Side-chain changes in a minibinder designed against a PhoU domain-containing protein

The target was a PhoU domain-containing protein from Actinomycetota.

Target sequence: MLQVFALVREALAGATEAFLTGDRDAARALAARDHLIDALHRDLEVVVIEELMQSATATAHRKHLLVSVLRILPELERSGDLAEHIATQAAQGLARWLTPRALSLVAEMGRVGVEMWDIASAAYATRDSSAADRLRARDDEIDDLHVSLTAELAAGNVSIPVAIEMGLVARYFERLGDHAVNVARQLVRLQNV

Starting binder sequence: GKTPEELAREAVRPRLRALLRAALDDPNADPLTAVFGPDSSGSEPSIAAQYAEMFIERLEELQ

Predicted complex (target, then binder):
Amino acid sequence: MLQVFALVREALAGATEAFLTGDRDAARALAARDHLIDALHRDLEVVVIEELMQSATATAHRKHLLVSVLRILPELERSGDLAEHIATQAAQGLARWLTPRALSLVAEMGRVGVEMWDIASAAYATRDSSAADRLRARDDEIDDLHVSLTAELAAGNVSIPVAIEMGLVARYFERLGDHAVNVARQLVRLQNV
Amino acid sequence: GKTPEELAREAVRPRLRALLRAALDDPNADPLTAVFGPDSSGSEPSIAAQYAEMFIERLEELQ
Repeated sequence: MLQVFALVREALAGATEAFLTGDRDAARALAARDHLIDALHRDLEVVVIEELMQSATATAHRKHLLVSVLRILPELERSGDLAEHIATQAAQGLARWLTPRALSLVAEMGRVGVEMWDIASAAYATRDSSAADRLRARDDEIDDLHVSLTAELAAGNVSIPVAIEMGLVARYFERLGDHAVNVARQLVRLQNV
Repeated sequence: GKTPEELAREAVRPRLRALLRAALDDPNADPLTAVFGPDSSGSEPSIAAQYAEMFIERLEELQ
């Protein structure tokens, strides 16, 4: 697992656990982690752009690698934001209104998301450009879990406000999966250099 | 008005620049691996992990 991708994976796993248990202190810790990812994105972007502009002797290959850093950084930052949004719902105690099956579906969305970030990280370590196709199948699984959660909420006696908030939570998990797919897609660009 | 976060970033940025330049000057280094890191069992911290440690340490000194 690449160390920076691990920050996102750990944030997603922690946000899922905080949501399921209603742990408000864990939710606050995740917000602090999001600030770290944001700072990393901003400073690395500045420094990488400086190197691209000043490096007259860098090969085309090394320049493409630096551009890939610039394309990956916002995916990581957006994923940290989404994990923080899930954790914010934990602070509101949303899980206490959910059936055991709805909680199980949220837990499964978290597990699939973690697996997607594991796949994306491993693909970068090996330069495996085929990972995006495997990730699309897992991304479809998150979409199916969202449909199942919606059906479970509709069958239950959850209030309209709870149903709306759970729709947002499910959307946050879907977007986290999308960002993992986007990160893996950058490997295709590296094959053309 | 700068925030503690902004001050910490400014204090750490020159070190981040030096780390990135050293990785780019090493013909055996892969910039993506240098920035984002090897597997979790790697013997060398990534540039991002070193940044995170320095940023957190500096932020704590300012608070």

All structures and binding outcomes described here are computed predictions, and would have to be confirmed by experiment.

The first candidate, p.Asp25Glu + p.Asp39Glu + p.Ala52Glu, ranked about level with the starting design, which remained the reference. In the binder's loop, Glu39 kept a hydrogen bond to the target's Met1 and reached Gln3, but lay near the like charge of Glu10. Glu52, in the third helix, formed a salt bridge with the target's Arg33, while position 25 still only grazed Arg62. The new contacts brought no net benefit.

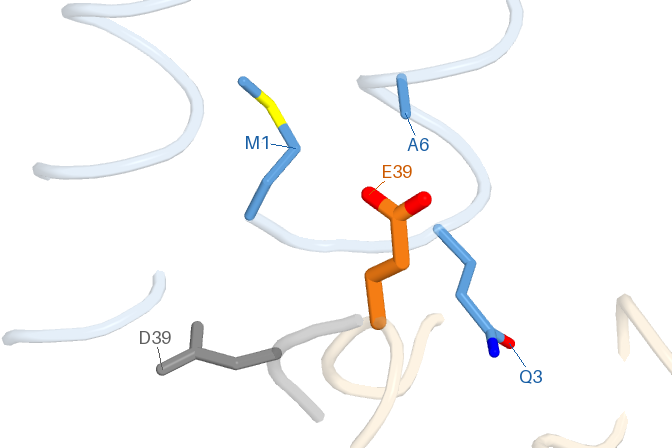
The p.Asp39Glu change beside target Met1, Gln3 and Ala6, with the old side chain overlaid in gray, the new one in orange and target residues in blue. The close-ups each come from a single predicted structure, whose polar contacts are dashed; the text goes by what most predictions agree on, which may be fewer bonds.

With p.Asp26Tyr, the binder ranked far worse. No reliable bound arrangement was predicted. The original loop aspartate had made only marginal contact with the target's Arg62, so the contacts do not explain the size of the loss.

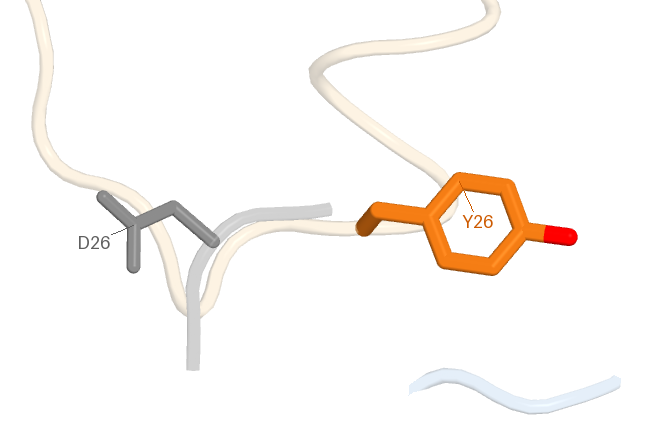
The p.Asp26Tyr change overlaid on the reference pose, with no target residue near enough to draw.

The pair p.Leu16His + p.Leu24Asp also ranked far worse. Both leucines belonged to the first helix, where Leu16 had rested against the target's Asp43, Leu44 and Val47, and Leu24 against Glu51 and Leu66. The variant could not be placed with confidence, plausibly because polar groups suited these partly hydrophobic sites poorly.

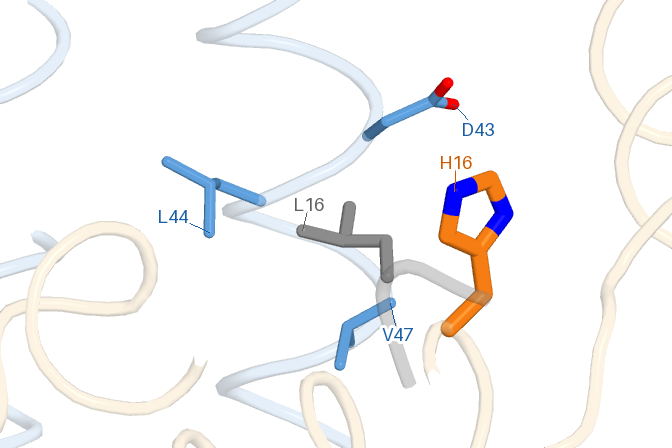
The p.Leu16His change overlaid on the reference pose, near target Asp43, Leu44 and Val47.

On its own, p.Leu24Ala ranked worse. Its placement on the target was uncertain. Alanine could in principle keep the backbone hydrogen bond to the target's Arg62, so the likelier cost was the loss of leucine's reach toward Glu51 and Leu66.

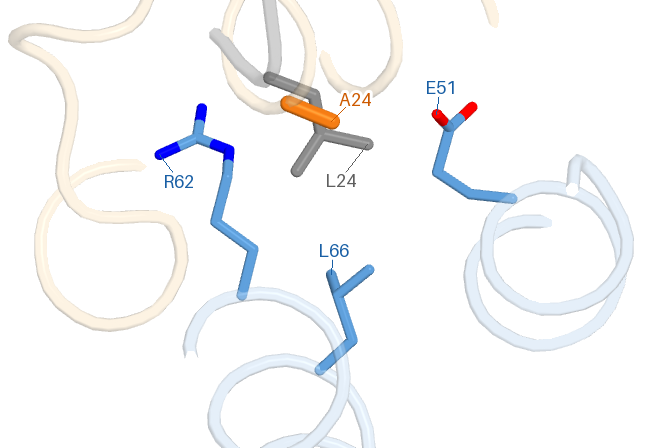
The p.Leu24Ala change with target Glu51, Arg62 and Leu66.

Combining p.Arg9Tyr + p.Leu20Ile + p.Leu24Ala gave a candidate that ranked far worse. Again, no dependable complex emerged. Arg9 had formed a salt bridge with the target's Asp43, which tyrosine cannot do, and Leu20 had lain against Val47 and Val48. Either change may have added to the cost of Ala24.

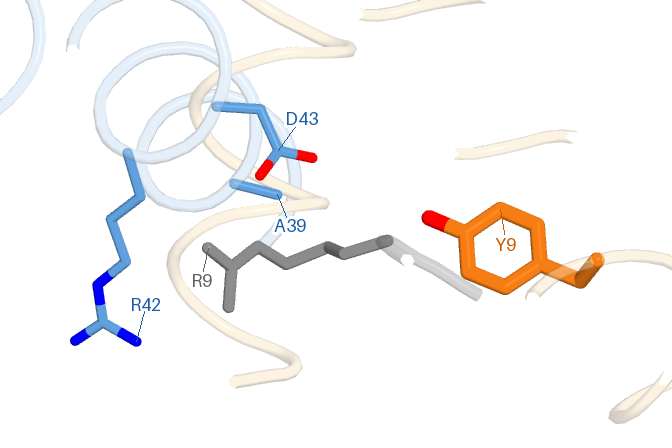
The p.Arg9Tyr change overlaid on the reference pose, near target Ala39, Arg42 and Asp43.

The single change p.Leu32Phe ranked better and became the reference. Leu32, in the second helix, had occupied a largely hydrophobic patch formed by the target's Leu65, Ser68, Val69, Tyr124 and Leu190. Phenylalanine kept these contacts and also reached Ile72, suggesting that the larger ring filled the site more completely.

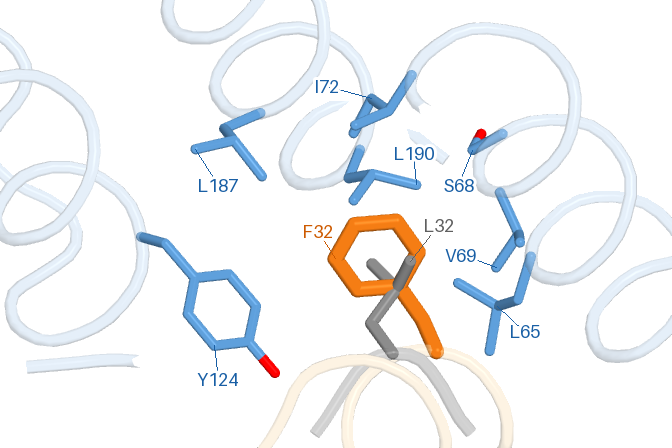
The p.Leu32Phe change among target Leu65, Ser68, Val69, Ile72, Tyr124 and Leu190.

Next, p.Ala52Phe + p.Phe55Tyr ranked far better, and both changes were carried forward. Ala52 had touched only the target's Leu36, whereas Phe52 also met Leu2, Val4, Leu7 and Leu40. Tyr55 retained its predecessor's contacts with Leu36 and Ala39. Elsewhere, the binder's Phe32 and Val35 lost contact with the target's Leu65 and Leu44, respectively. Burial of the new ring at position 52 is a plausible explanation for the gain, although neither change was tested alone.

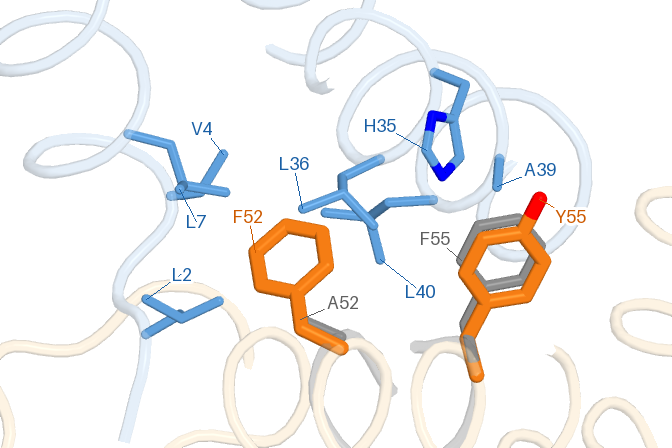
The p.Ala52Phe + p.Phe55Tyr changes beside target Leu2, Val4, Leu7, Leu36, Ala39 and Leu40.

Against this reference, p.Phe32Thr + p.Phe52Glu + p.Ile56Ala ranked far worse. Thr32 gained a hydrogen bond to the target's Arg127 and touched Leu65, but of the ring's partners it kept only Tyr124. Glu52 merely brushed the target's Leu7 and Leu36, and Ala56 drew back from Leu36. One polar bond apparently could not replace so much nonpolar packing.

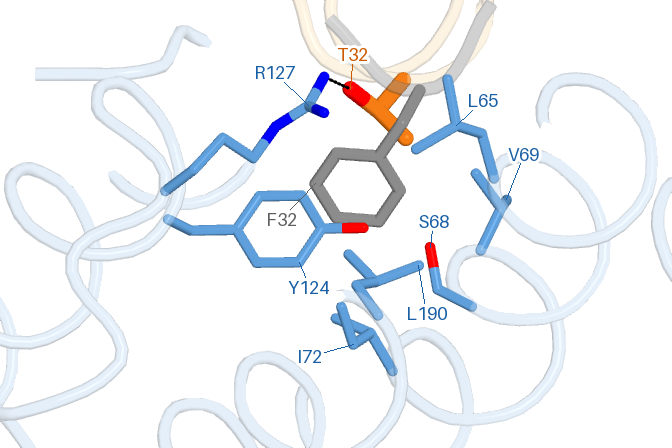
The p.Phe32Thr change with target Leu65, Val69, Ile72, Tyr124 and Arg127.

The candidate p.Leu16Tyr + p.Arg21Asn + p.Leu24Ile ranked far worse and had no trustworthy predicted placement. Asparagine could not reproduce Arg21's salt bridge to the target's Glu51. The bulkier Tyr16 and β-branched Ile24 may also have fitted poorly where the leucines had packed, but the three effects could not be separated.

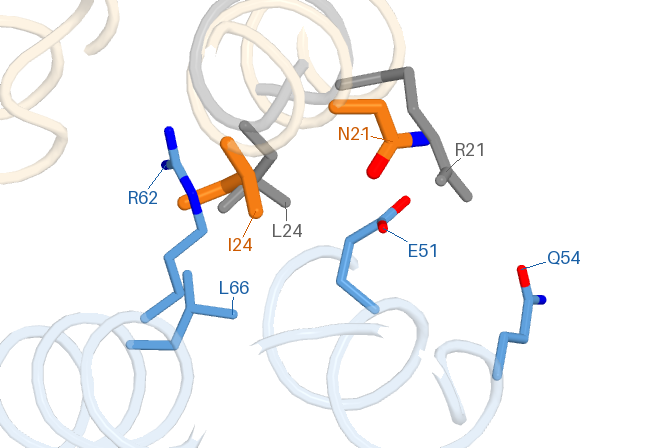
The p.Leu24Ile and p.Arg21Asn changes overlaid on the reference pose, near target Glu51, Gln54, Arg62 and Leu66.

Introducing p.Arg17Asp + p.Asp39Gly + p.Glu53Ser left the ranking essentially unchanged, and the reference was kept. In the first helix, Asp17 still touched the target's Val47, but the salt bridge to Glu50 gave way to like-charge proximity with Glu50 and Glu51. Gly39 made little contact, and Ser53 lost the glutamate's contact with the target's Met1. The bridge from position 17 thus appeared dispensable, at least in this combination.

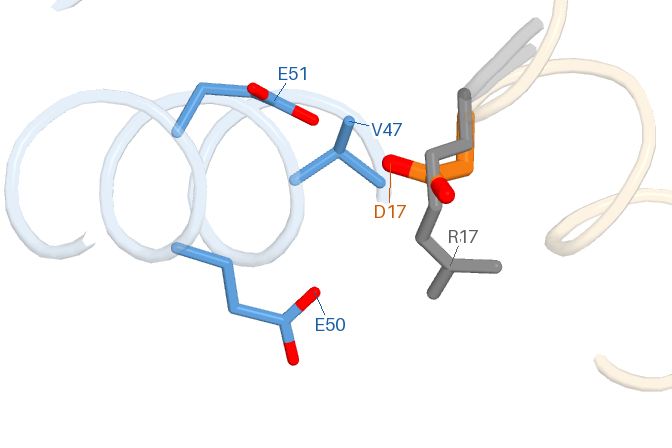
The p.Arg17Asp change beside target Val47, Glu50 and Glu51.

The charge reversal p.Arg9Glu ranked far worse, with no well-defined complex. Arg9 had lain against the target's Ala39 and paired with Asp43, despite the nearby positive charge of Arg42. Glutamate would remove that pairing and probably repel Asp43, which suggests that this acid mattered more to position 9 than Arg42 did.

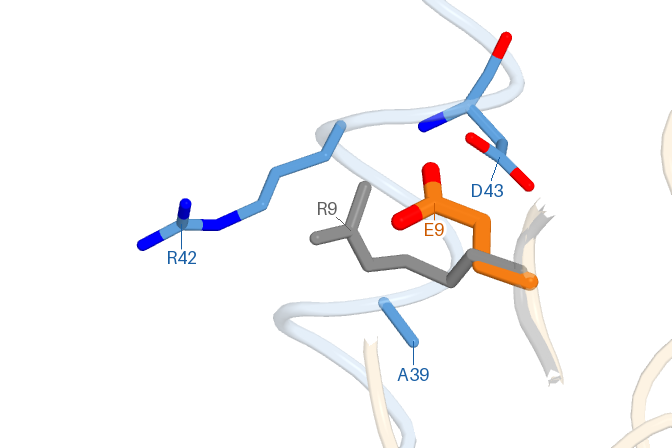
The p.Arg9Glu change overlaid on the reference pose, near target Ala39, Arg42 and Asp43.

For p.Leu20Pro + p.Phe36Tyr + p.Ile56Tyr, the ranking was far worse. The binder's position could not be predicted reliably. Phe36, in the second helix, had sat among the target's Val4, Phe5, Val69, Ile72, Leu73 and Leu76, an unfavorable setting for a hydroxyl group. Proline may have distorted the first helix, and Tyr56 added bulk where isoleucine had met the target's Leu36. Any of these could have contributed.

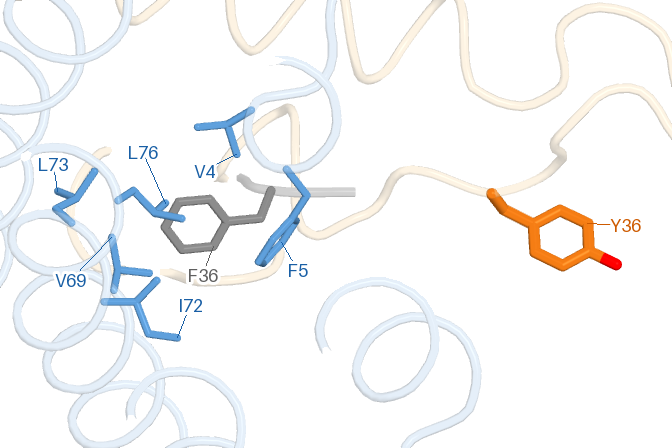
The p.Phe36Tyr change overlaid on the reference pose, among target Val4, Phe5, Val69, Ile72, Leu73 and Leu76.

The combination p.Leu20Trp + p.Ala29Gln + p.Phe36Met ranked far worse. Trp20 kept the target's Val47 and Val48 and reached Leu44 and Leu66, but the binder's Leu24 lost Leu66 and its Val35 lost Val69. Gln29, in the loop, made no stable contact. Of the ring's former partners, Met36 retained only the target's Leu73. An underfilled pocket, crowding by tryptophan, or both could account for the result.

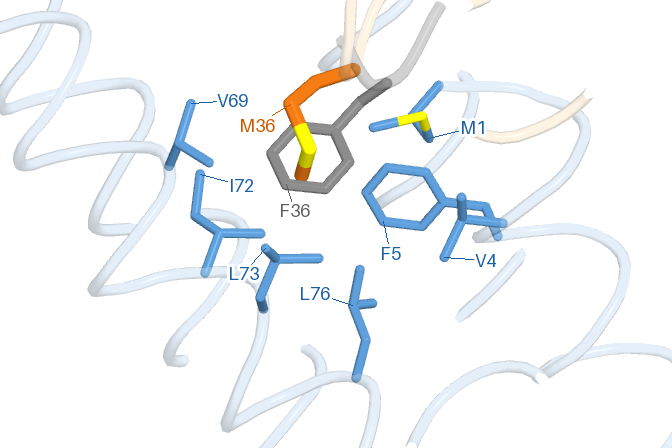
The p.Phe36Met change with target Val4, Phe5, Val69, Ile72, Leu73 and Leu76.

A candidate carrying p.Leu16Ile + p.Phe32Glu + p.Tyr51Ser ranked far worse, and the binder shifted on the target. Ile16, Glu32 and Ser51 now met different target residues: Ile49 and Met53, Val67, and Leu52, respectively. Tyr51, in the third helix, had hydrogen-bonded to the target's Asp43 and the backbone of Ala39 while packing against Leu40. Losing these bonds and charging the hydrophobic position 32 probably disfavored the original arrangement.

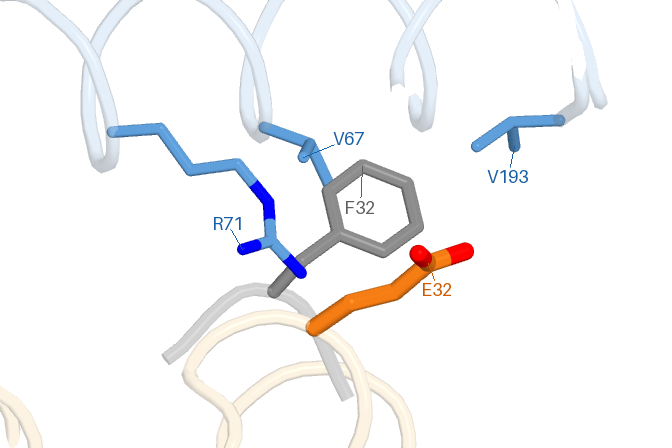
The p.Phe32Glu change, with the old binder overlaid on the new pose, near target Val67, Arg71 and Val193.

With p.Ala11Glu + p.Leu59Lys, the binder ranked much as before, and neither change was retained. Position 11 made no lasting target contact in either form. In the third helix, Leu59 had only skimmed the target's His35, whereas Lys59 formed a salt bridge with Asp34. The charges were complementary, but the bridge gave no evident advantage here.

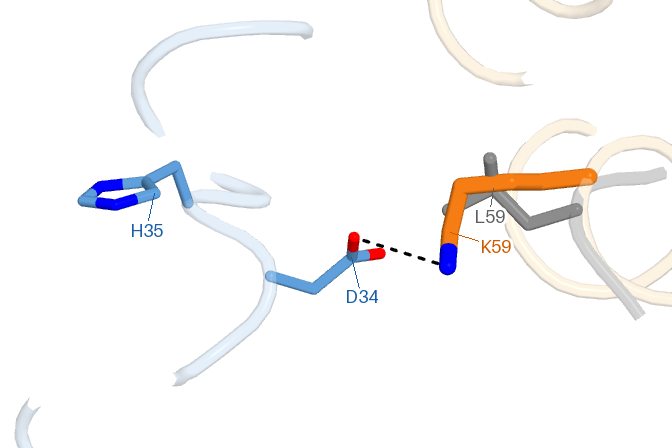
The p.Leu59Lys change beside target Asp34 and His35.

The set p.Pro38Gly + p.Leu59Lys + p.Glu60Ala ranked better and became the reference. Lys59 again paired with the target's Asp34, while position 60 stayed clear of the target. Gly38 largely gave up proline's packing on the target's Ala125, but the binder's Asp39 gained a backbone hydrogen bond to that residue. The binder's Phe36 and Ala48 lost contact with Leu76 and Leu40, respectively. A more flexible loop may have allowed the new bond, though no single change can be credited.

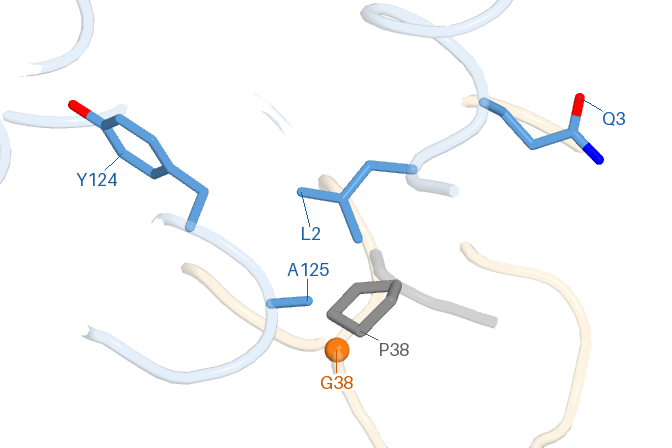
The p.Pro38Gly change near target Leu2, Gln3, Tyr124 and Ala125.

The change p.Arg13Asn ranked far worse. From the first helix, Arg13 had stretched along the target's Val46 and Val47 and formed a salt bridge with Asp43. The shorter, neutral asparagine touched only Asp43. The binder's Arg9 regained a bridge to that acid, apparently without compensating, and its Glu5 came close to the target's similarly charged Asp34. Both the length and the charge of arginine probably mattered.

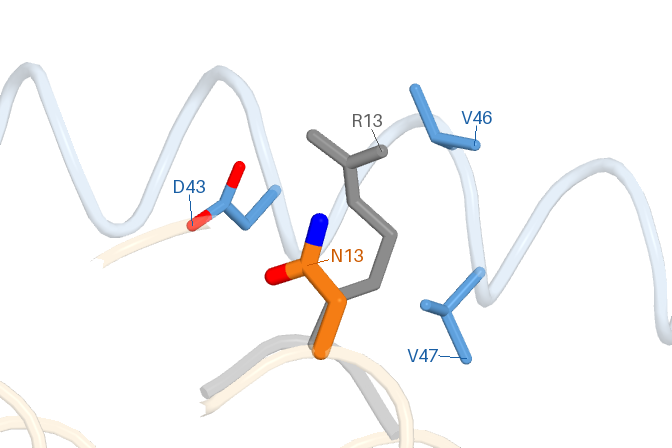
The p.Arg13Asn change with target Asp43, Val46 and Val47.

The best design overall carried p.Leu32Phe + p.Pro38Gly + p.Ala52Phe + p.Phe55Tyr + p.Leu59Lys + p.Glu60Ala. It ranked far better than the starting design, and its interface was predicted with confidence.

Final binder sequence: GKTPEELAREAVRPRLRALLRAALDDPNADPFTAVFGGDSSGSEPSIAAQYFEMYIERKAELQ

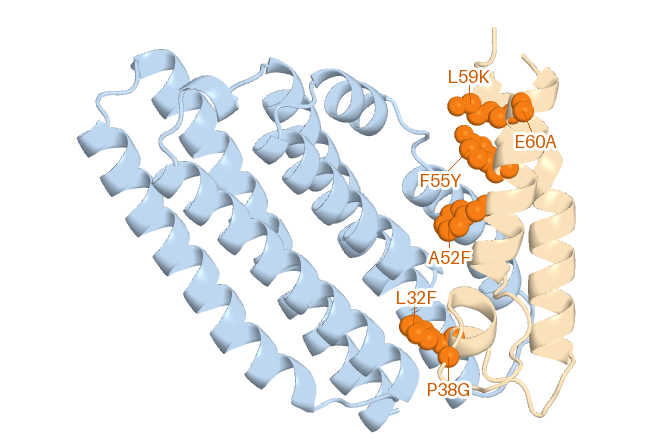
The final complex, with the target in pale blue, the binder in pale orange and side chains differing from the start as orange spheres.

For this target, the predictions favored large nonpolar rings at three binder positions: Phe32 against the target's Val69, Ile72 and Tyr124; Phe36 against Val4, Val69, Ile72 and Leu73; and Phe52 against Val4, Leu7, Leu36 and Leu40. They also favored keeping the binder's Arg9, Arg13 and Tyr51 around the target's Asp43, and its leucines at 16, 20 and 24 along the target's Leu44, Val47, Val48 and Leu66. The evidence for positions 16, 20, 36, 51 and 52 came only from combined changes.

The predictions argued against small or polar residues at the hydrophobic sites, loss of either arginine near the target's Asp43, and tyrosine in place of the binder's Asp26. Salt bridges from binder positions 17 and 59 appeared less decisive than well-filled hydrophobic sites and complementary charge around Asp43.